The target was ribosomal RNA small subunit methyltransferase G from Pseudomonadota, an enzyme that methylates 16S rRNA. Its site centered on the end of a helix and the loop leading from there into a strand. The binder was a nanobody, numbered here sequentially along its chain. Nothing was tested at the bench, and every structure and effect on binding was a model's prediction.

Target sequence: MSEMRAPSDWEQEILDIVKTVAGVDEAGASLQHYVDRLHAWNQVHNLTGLAHHEQMVAQLLRPSIALAPVLKKYKTVLDLGTGAGIPGLVLAICHPWQSWILVERSQKKGRFLQQIITDLGCHNVTVRITDFTQMAYDKQIEAIVTRGSAKLKQQIAMTAAWRQQGVPLFSVQTKKSLLEQAHSVSQADMQTVDGFDEPGLILLQVR

Starting nanobody: EVQLVESGGGVVQPGGSLRLSCVASRITVSTSGMAWYRQTPGNQRDWLATISSLGRTKYADSVKGRFTVSRDNAKNTVYLQMNSLRPEDTALYYCRDLLDDYWGQGTLVTVSS

In silico complex, binder last:
């Protein structure tokens, strides 16, 4: 039986989103596989608070892909506290010519990432199951991105030595989270990044 | 603990063929993603081909149509069949385990008249 079934709404949404980035033909199918595996693992391991495929596409995948215009100029990018691979694994799938370092402390989340990497043959991804503060500066890494749970003040402190070497931090924040943190951080070295247009989210660049 | 051992390199004339082998120990190639790379002196390792745990194969544009990656699960071995070899294919060839990021020591391929 070689008849193709029609894609579900969330599967079609992935195909539509992938067209917005200059990527490879198989990225759509690869991202569908990623979301399906995340959903399956999440039913047992609670990797994310999002229960349904549609939420994962709308709230994890789409905002990750929206970072592509900002991050595509960097050859090697580190995802600090990548979790289930957000945003770094998603972008690595879309841009196989870019190198991605996915840093995550959780062994369970690390094993999930490794399953996706082996399933899809992601040669451009390295998983580091470690505390980022234990990592030495590496001049090959040109930018750090995070959508992690750490507070913005902590993200700034953790990356200070890297930023002093010219490696910018890109931090995805909700508008709510940023308002709650506004009094605890200096704005002198931060700016909102133009070209990131996702509802309820703000992308900060910290120098 | 994990070892990847490449073999099958040698000297071959332009237009010739070689088959490289990568024998793995302490990992299972059928459940790991495996990739082939090559390196010339003074340069970074270049990715050539991948076979995923699901059996998907991918190739760099420079070798597509000439190189084929495959595996033999019974022998725990990954192969790179290299056809229509060119002098610019002269390099040290490595296999890599994507699951835990182990590398072999490499096998040398020389393509010359």
């Amino acid at each position: 039986m070689s008849e193709m079934r029609a894609p579900s709404d969330w599967e079609q949404e992935i195909l539509d989103i992938v067209k917005t980035v200059a990527g490879v033909d198989e990225a759509g199918a690869s991202l569908q596989h990623y979301v399906d595996r995340l959903h399956a693992w999440n039913q047992v391991h609670n990797l994310t608070g999002l229960a349904h495929h549609e939420q994962m596409v709308a709230q994890l995948l789409r905002p990750s892909i929206a970072l592509a215009p900002v991050l595509k100029k960097y050859k090697t990018v580190l995802d600090l506290g990548t979790g289930a691979g957000i945003p770094g694994l998603v972008l690595a799938i879309c841009h196989p010519w870019q190198s991605w370092i996915l840093v995550e402390r959780s062994q369970k989340k690390g094993r999930f990432l490794q399953q996706i990497i082996t399933d899809l043959g992601c040669h451009n991804v390295t998983v580091r199951i470690t505390d980022f503060t234990q990592m030495a500066y590496d001049k090959q890494i040109e930018a750090i991105v995070t959508r992690g749970s750490a507070k913005l003040k902590q993200q700034i402190a953790m990356t200070a030595a890297w930023r002093q070497q010219g490696v910018p931090l890109f931090s995805v924040q909700t508008k709510k989270s940023l308002l709650e943190q506004a009094h605890s951080v200096s704005q002198a070295d931060m700016q909102t990044v133009d070209g990131f247009d996702e509802p309820g989210l703000i992308l900060l660049q910290v120098r | 603990e994990v070892q990847l051992v490449e073999s099958g390199g040698g000297v071959v004339q332009p237009g010739g063929s070689l088959r490289l082998s990568c024998v793995a120990s302490r990992i299972t190639v059928s459940t790991s993603g495996m990739a082939w790379y090559r390196q010339t002196p003074g340069n970074q390792r270049d990715w050539l081909a991948t076979i995923s745990s699901l059996g998907r194969t991918k190739y760099a544009d420079s070798v597509k149509g000439r190189f084929t990656v495959s595996r033999d699960n019974a022998k725990n071995t990954v192969y790179l069949q290299m056809n229509s070899l060119r002098p610019e294919d002269t390099a040290l060839y490595y296999c890599r385990d994507l699951l835990d990021d182990y590398w072999g020591q490499g096998t040398l391929v020389t393509v010359s008249s």

At the start, the nanobody's CDR2 gripped target residues Thr118 to Gly121, largely through their backbone. Framework residues Tyr37 and Trp47 and CDR3's Arg96 met the target's His123, while CDR3's leucines lay against the helix and loop. Each mutant was compared with the template, the best design up to that point. All mutations were in the nanobody, and since they came in pairs, their individual effects could only be inferred.

The first mutant combined p.Gly33Ser in CDR1 with p.Arg56Pro in CDR2. Gly33 had grazed the target's Thr118, and Arg56 its Ser30, Asp119 and Leu120. The mutant scored far below the template, and the model could not place it with confidence. Such faint contacts explained little, though serine may have crowded the interface or proline distorted CDR2.

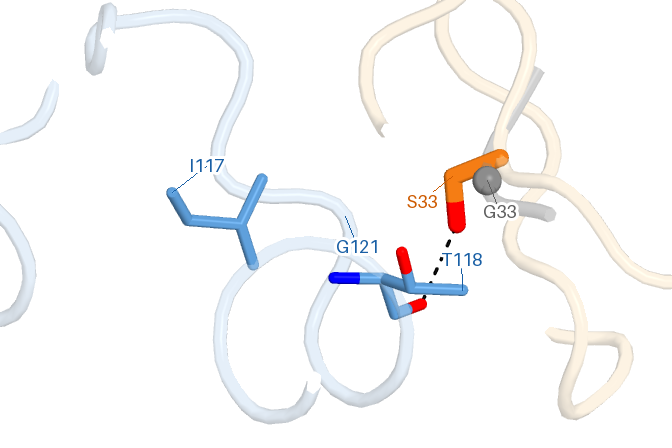
Mutation p.Gly33Ser near Ile117, Thr118 and Gly121, with the old residue in gray, the new one in orange and the target's residues in blue. Dashes in these pictures mark polar contacts in a single prediction; the description keeps to bonds found in a majority of the models.

Next came p.Ser52Pro in CDR2 and p.Leu99Glu in CDR3. Ser52 had hydrogen-bonded to the backbone of the target's Asp119 and rested on Leu120, while Leu99 lay against Gln114 and Thr118. This pair was computed to be unfavorable. Pro52 only skimmed the target, and Glu99 made a backbone bond to Gln114 but left Thr118. Although Arg96 gained a bond to the target's Val125, Ser53 and Lys58 lost backbone partners, suggesting that CDR2 had loosened.

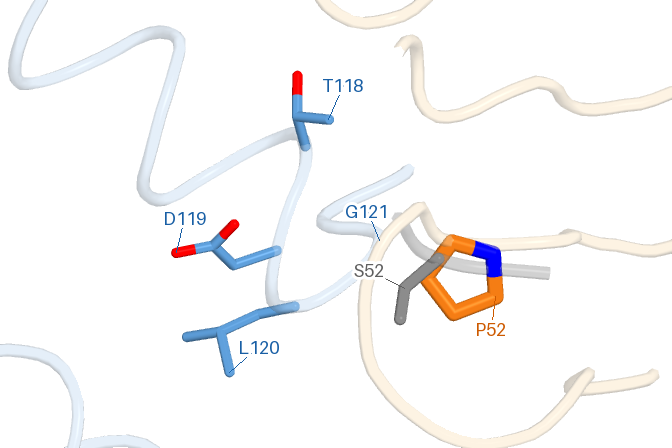
Mutation p.Ser52Pro beside target residues Thr118 to Gly121.

The mutations p.Thr50His and p.Lys58Met changed CDR2 residues that met the target's Gly121, Thr50 by packing and Lys58 by a hydrogen bond to its backbone. The mutant scored far below the template, with no reliable placement. Methionine's side chain could not supply that bond, and histidine may have been too bulky.

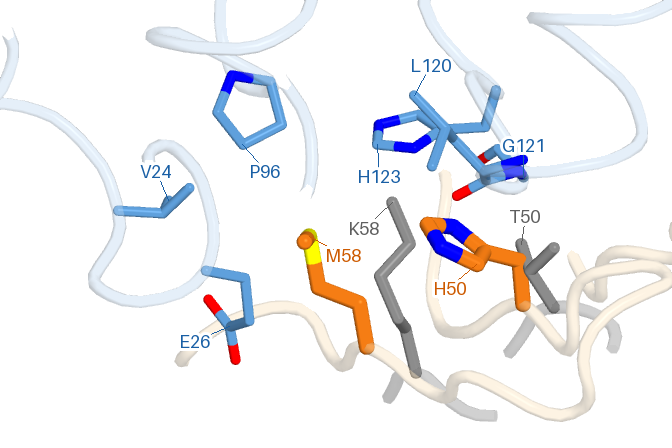
Mutations p.Thr50His and p.Lys58Met near the target's Glu26, Gly121 and His123.

Another mutant paired p.Ser32Tyr, at a CDR1 position that brushed the target's Thr118, with p.Leu99Thr, where leucine lay on Gln114 and Thr118. It scored about level with the template and was not kept. Tyr32 still only brushed Thr118, Thr99 hydrogen-bonded to it, and Ser53 lost its bond to the Asp119 backbone. The new polar contact may have roughly offset the losses.

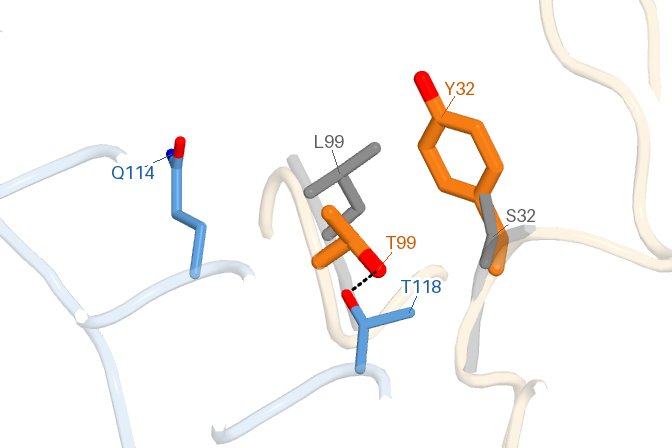
Mutations p.Ser32Tyr and p.Leu99Thr beside the target's Gln114 and Thr118.

In CDR2, p.Thr57Ile changed a residue with no lasting target contact, and p.Lys58Arg changed the lysine bonded to the Gly121 backbone. This mutant scored above the template and replaced it, carrying both mutations forward. Ile57 made no steady contact either, but Arg58 formed a salt bridge with the target's Glu26. Arg56 settled against Leu120 and Arg96 bonded to the Val125 backbone, while Leu98 left His123. Arginine's long reach toward an acidic partner was the likeliest explanation, though an indirect effect of Ile57 remained possible.

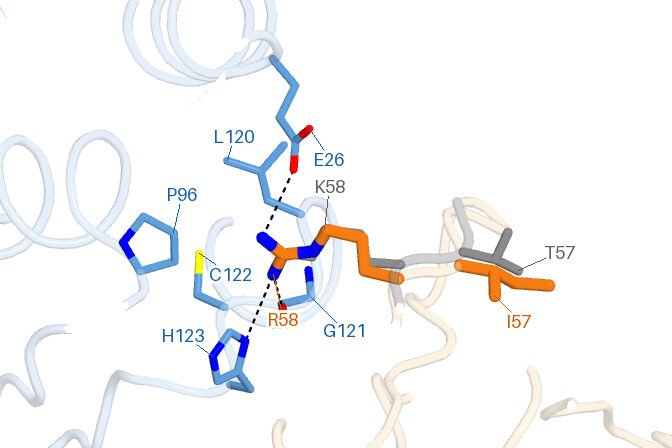
Mutations p.Thr57Ile and p.Lys58Arg near the target's Glu26, Leu120 and Gly121.

Staying in CDR2, p.Leu54Ala shortened a side chain resting on the target's Asp119, and p.Arg56Gln replaced one that now bonded to Ser30 and lay on Leu120. Together they were computed to be strongly unfavorable, and no dependable complex emerged. Both shorter side chains probably covered less of the helix end.

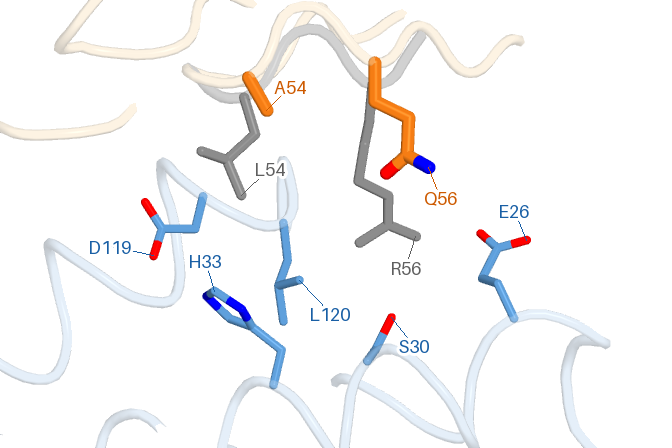
Mutations p.Leu54Ala and p.Arg56Gln overlaid on the template's pose, near the target's Ser30, Asp119 and Leu120.

Then came p.Ser53Gly in CDR2 and p.Leu98Trp in CDR3. Ser53 had been hydrogen-bonded to the backbone of the target's Thr118 and Asp119 and to the Asp119 side chain, and Leu98 sat against Gly121. The result scored far below the template, its position uncertain. Glycine removed a hydroxyl from the center of that network, and tryptophan may not have fitted against the loop.

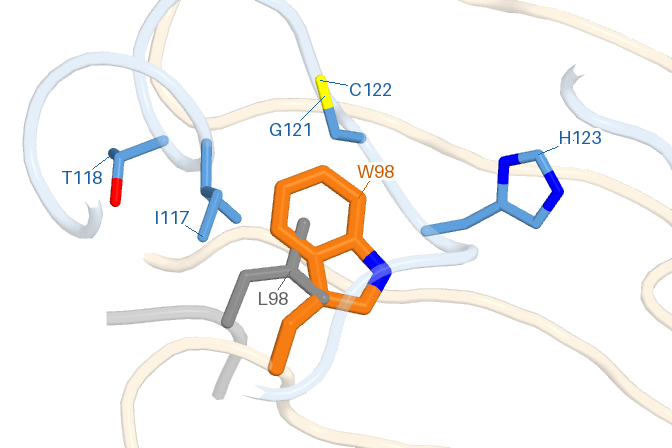
Mutation p.Leu98Trp near the target's Ile117, Gly121 and His123.

With p.Gly33Arg and p.Leu54Phe, the changes fell on the glycine grazing the target's Thr118 and the leucine on Asp119. The combination was computed to be highly unfavorable and could not be confidently placed. Either larger side chain might have held the nanobody away from the helix.

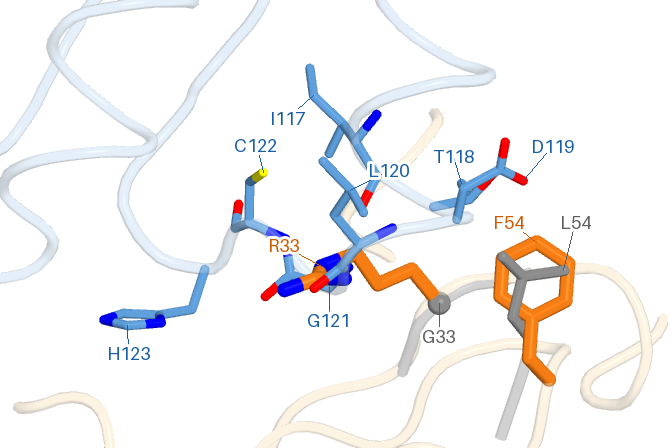
Mutations p.Gly33Arg and p.Leu54Phe overlaid on the template's pose, beside target residues Ile117 to His123.

The next mutant carried p.Arg56Leu and, in CDR3, p.Asp101Ser. Arg56 had contacted the target's Ser30 and Leu120, and Asp101 had formed a salt bridge with its Arg128. The pair was computed to be favorable, and both mutations entered the template. Leu56 packed against Leu120, Ser101 had no regular partner, and Arg58 gained a bond to the Leu120 backbone. A nonpolar neighbor plausibly suited Leu120 and helped Arg58 settle, and the lost polar contacts were apparently dispensable.

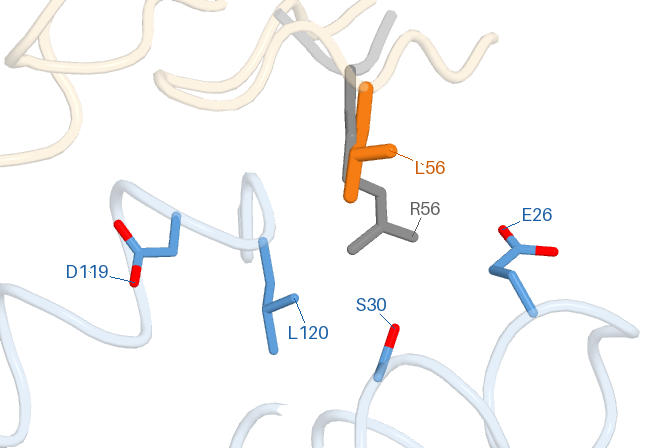
Mutation p.Arg56Leu near the target's Glu26, Ser30, Asp119 and Leu120.

The mutations p.Leu56Ser and p.Leu98Asp replaced the leucines lying on the target's Leu120 and Gly121, respectively. This mutant scored far below the template, without a trustworthy pose. Both swaps removed nonpolar surface, and aspartate may have put a charge where it would be costly to bury.

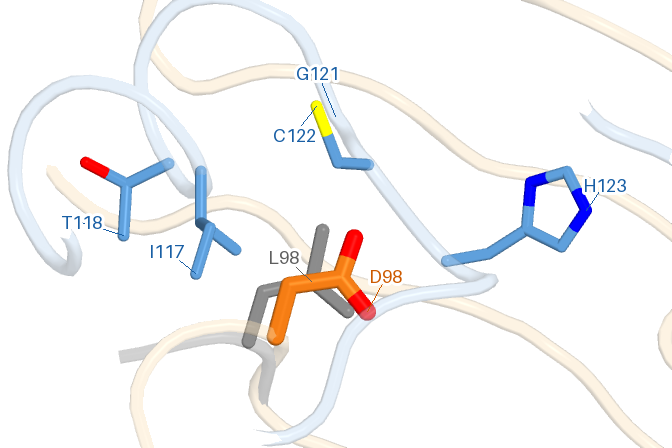
Mutation p.Leu98Asp overlaid on the template's pose, near the target's Ile117, Gly121 and His123.

In p.Ser53Asn with p.Leu98Tyr, the serine bonded to the target's Thr118 and Asp119 changed alongside the leucine on Gly121. The outcome was computed to be very unfavorable, and the binding arrangement was unresolved. Asparagine could form hydrogen bonds, but perhaps not at serine's short range, and tyrosine's ring may have been too large.

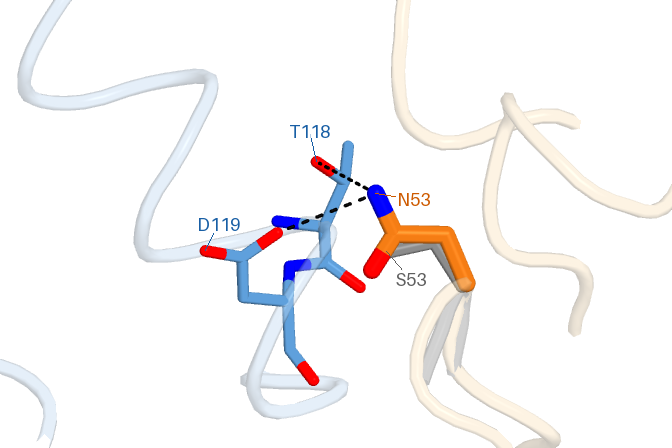
Mutation p.Ser53Asn beside the target's Thr118 and Asp119.

Next, p.Ser52Leu was joined by p.Leu99Pro. Ser52 had met the target's Asp119 backbone and Leu120, while Leu99 lay on Gln114 and Thr118 and by now made a backbone bond to Gln114. The mutant scored far below the template and had no convincing placement. Leucine lacked serine's hydroxyl, and proline may have disturbed the CDR3 backbone.

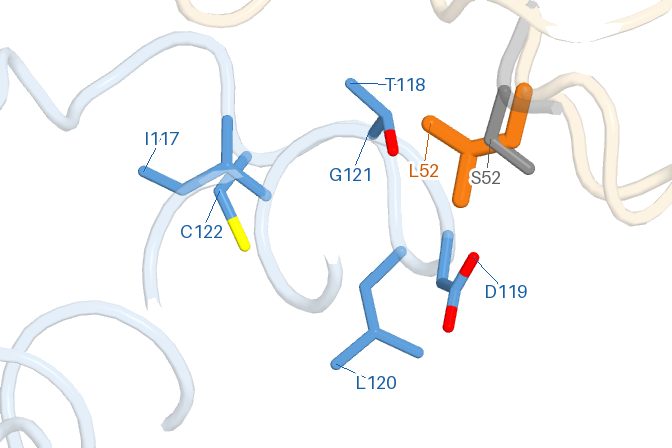
Mutation p.Ser52Leu overlaid on the template's pose, beside target residues Ile117 to Cys122.

The same p.Ser52Leu was then paired with p.Leu99Met, again changing the contacts with the target's Asp119 and Leu120 and with its Gln114 and Thr118. It too scored far below the template, with no assured pose. Because methionine was a mild substitute for leucine, suspicion fell on the shared Leu52, although it was never tried alone.

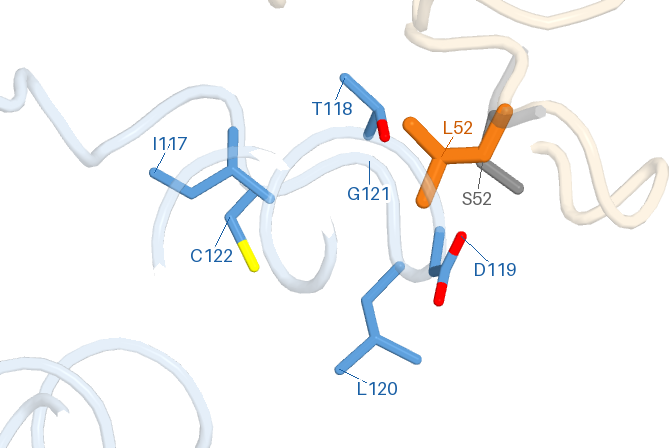
Mutation p.Ser52Leu, from the methionine-containing mutant, overlaid on the template's pose near the target's Asp119, Leu120 and Gly121.

The adjacent mutations p.Ser53Gly and p.Leu54Gly removed the side chains that met the target's Thr118 and Asp119. They were computed to be strongly unfavorable, leaving the complex undefined. Beyond the lost contacts, consecutive glycines probably made CDR2 too flexible.

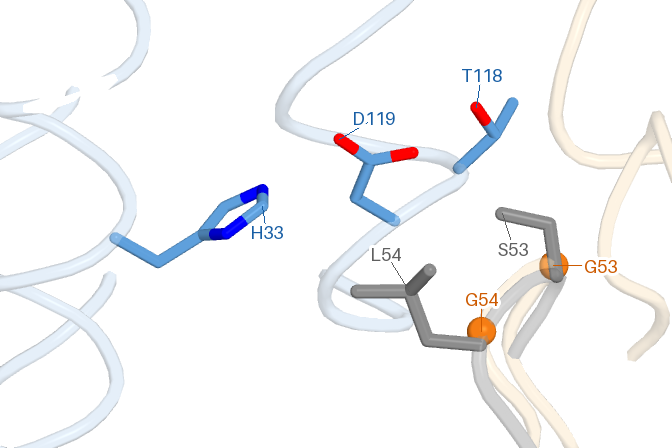
Mutations p.Ser53Gly and p.Leu54Gly overlaid on the template's pose, near the target's His33, Thr118 and Asp119.

Another mutant combined p.Ser52Gly with p.Arg58Leu. Ser52 had held the target's Asp119 backbone, and Arg58 had engaged Glu26 and the backbone of Leu120 and Gly121. This design scored far below the template and could not be positioned reliably. The likely reason was that neither new residue offered a polar side chain to those partners.

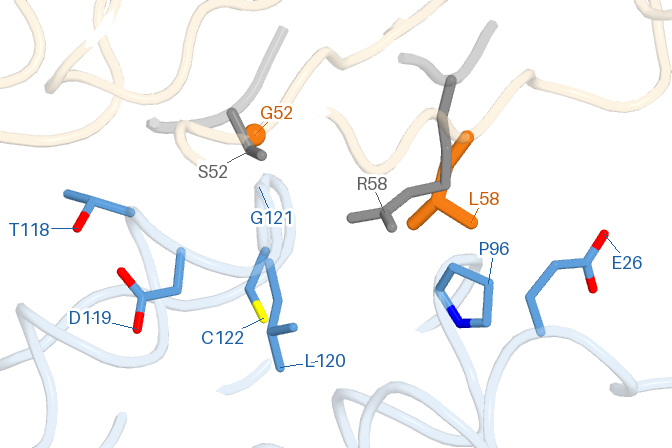
Mutations p.Ser52Gly and p.Arg58Leu near the target's Glu26, Asp119, Leu120 and Gly121.

The mutations p.Leu56Asn and p.Leu99Phe altered the leucine on the target's Leu120 and the one on Gln114 and Thr118. The mutant scored below the template. Phe99 preserved leucine's contacts, but Asn56 merely grazed Asp119, and both Ser52 and Arg58 lost their hold on Leu120. That pattern pointed to position 56, where a nonpolar side chain seemed to support its neighbors.

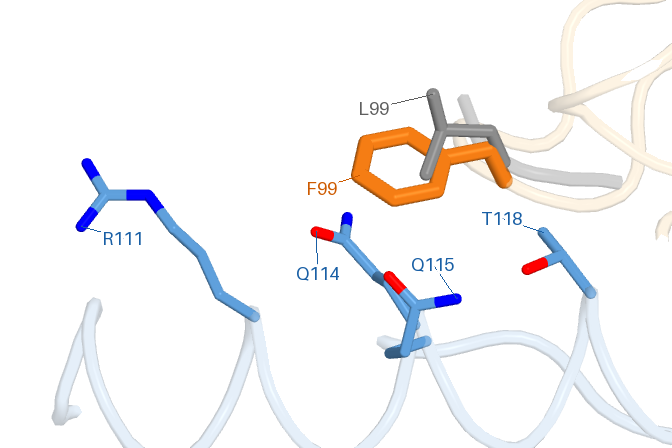
Mutation p.Leu99Phe near the target's Arg111, Gln114, Gln115 and Thr118.

With p.Gly33Lys and p.Leu54Ile, the positions beside the target's Thr118 and Asp119 changed again. This pair was computed to be highly unfavorable, and no credible pose was found. Every mutant with a side chain at position 33 had fared similarly, suggesting a lack of room, though isoleucine's different branching could also have mattered.

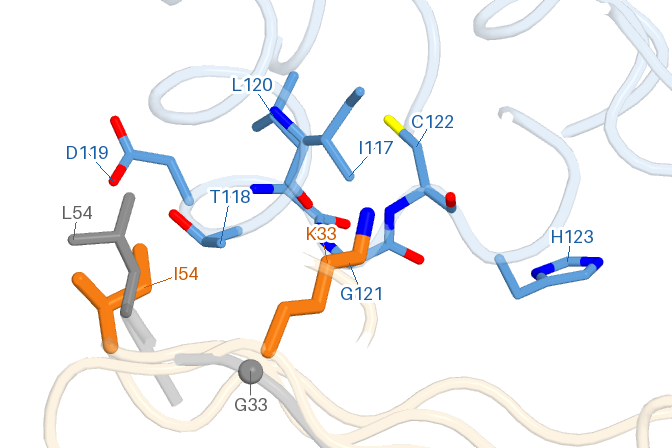
Mutations p.Gly33Lys and p.Leu54Ile overlaid on the template's pose, beside target residues Ile117 to His123.

The best design overall carried p.Arg56Leu, p.Thr57Ile, p.Lys58Arg and p.Asp101Ser. It scored far above the starting nanobody, and its interface was predicted with moderate confidence.

Final nanobody: EVQLVESGGGVVQPGGSLRLSCVASRITVSTSGMAWYRQTPGNQRDWLATISSLGLIRYADSVKGRFTVSRDNAKNTVYLQMNSLRPEDTALYYCRDLLDSYWGQGTLVTVSS

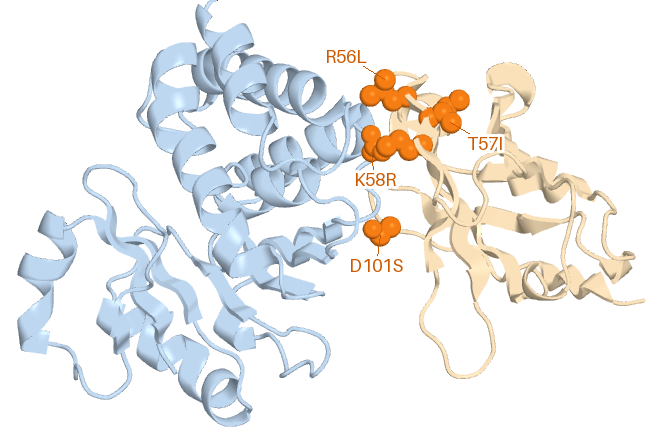
The final complex, with the target in pale blue, the nanobody in pale orange and the side chains that differed from the start as orange spheres.

Taken together, the predictions favored a binder that hydrogen-bonded to the exposed backbone at the target's helix end and loop. Small hydroxyl-bearing serines at nanobody positions 52 and 53 suited Thr118 and Asp119, and arginine at 58 linked Glu26 with the backbone of Leu120 and Gly121. Leucines at 54, 56 and 98 packed on Asp119, Leu120 and Gly121, respectively, with Thr50 also against Gly121. Tyr37, Trp47 and Arg96 held the target's His123, with Arg96 also reaching Val125, but these were never varied. Position 99 appeared more tolerant, and positions 57 and 101 made no steady contact in the final design.

Although paired mutations left individual blame uncertain, the predictions argued against any side chain at 33, replacing either serine or Leu54, a small polar residue at 56, a nonpolar one at 58, and an aromatic or acidic one at 98.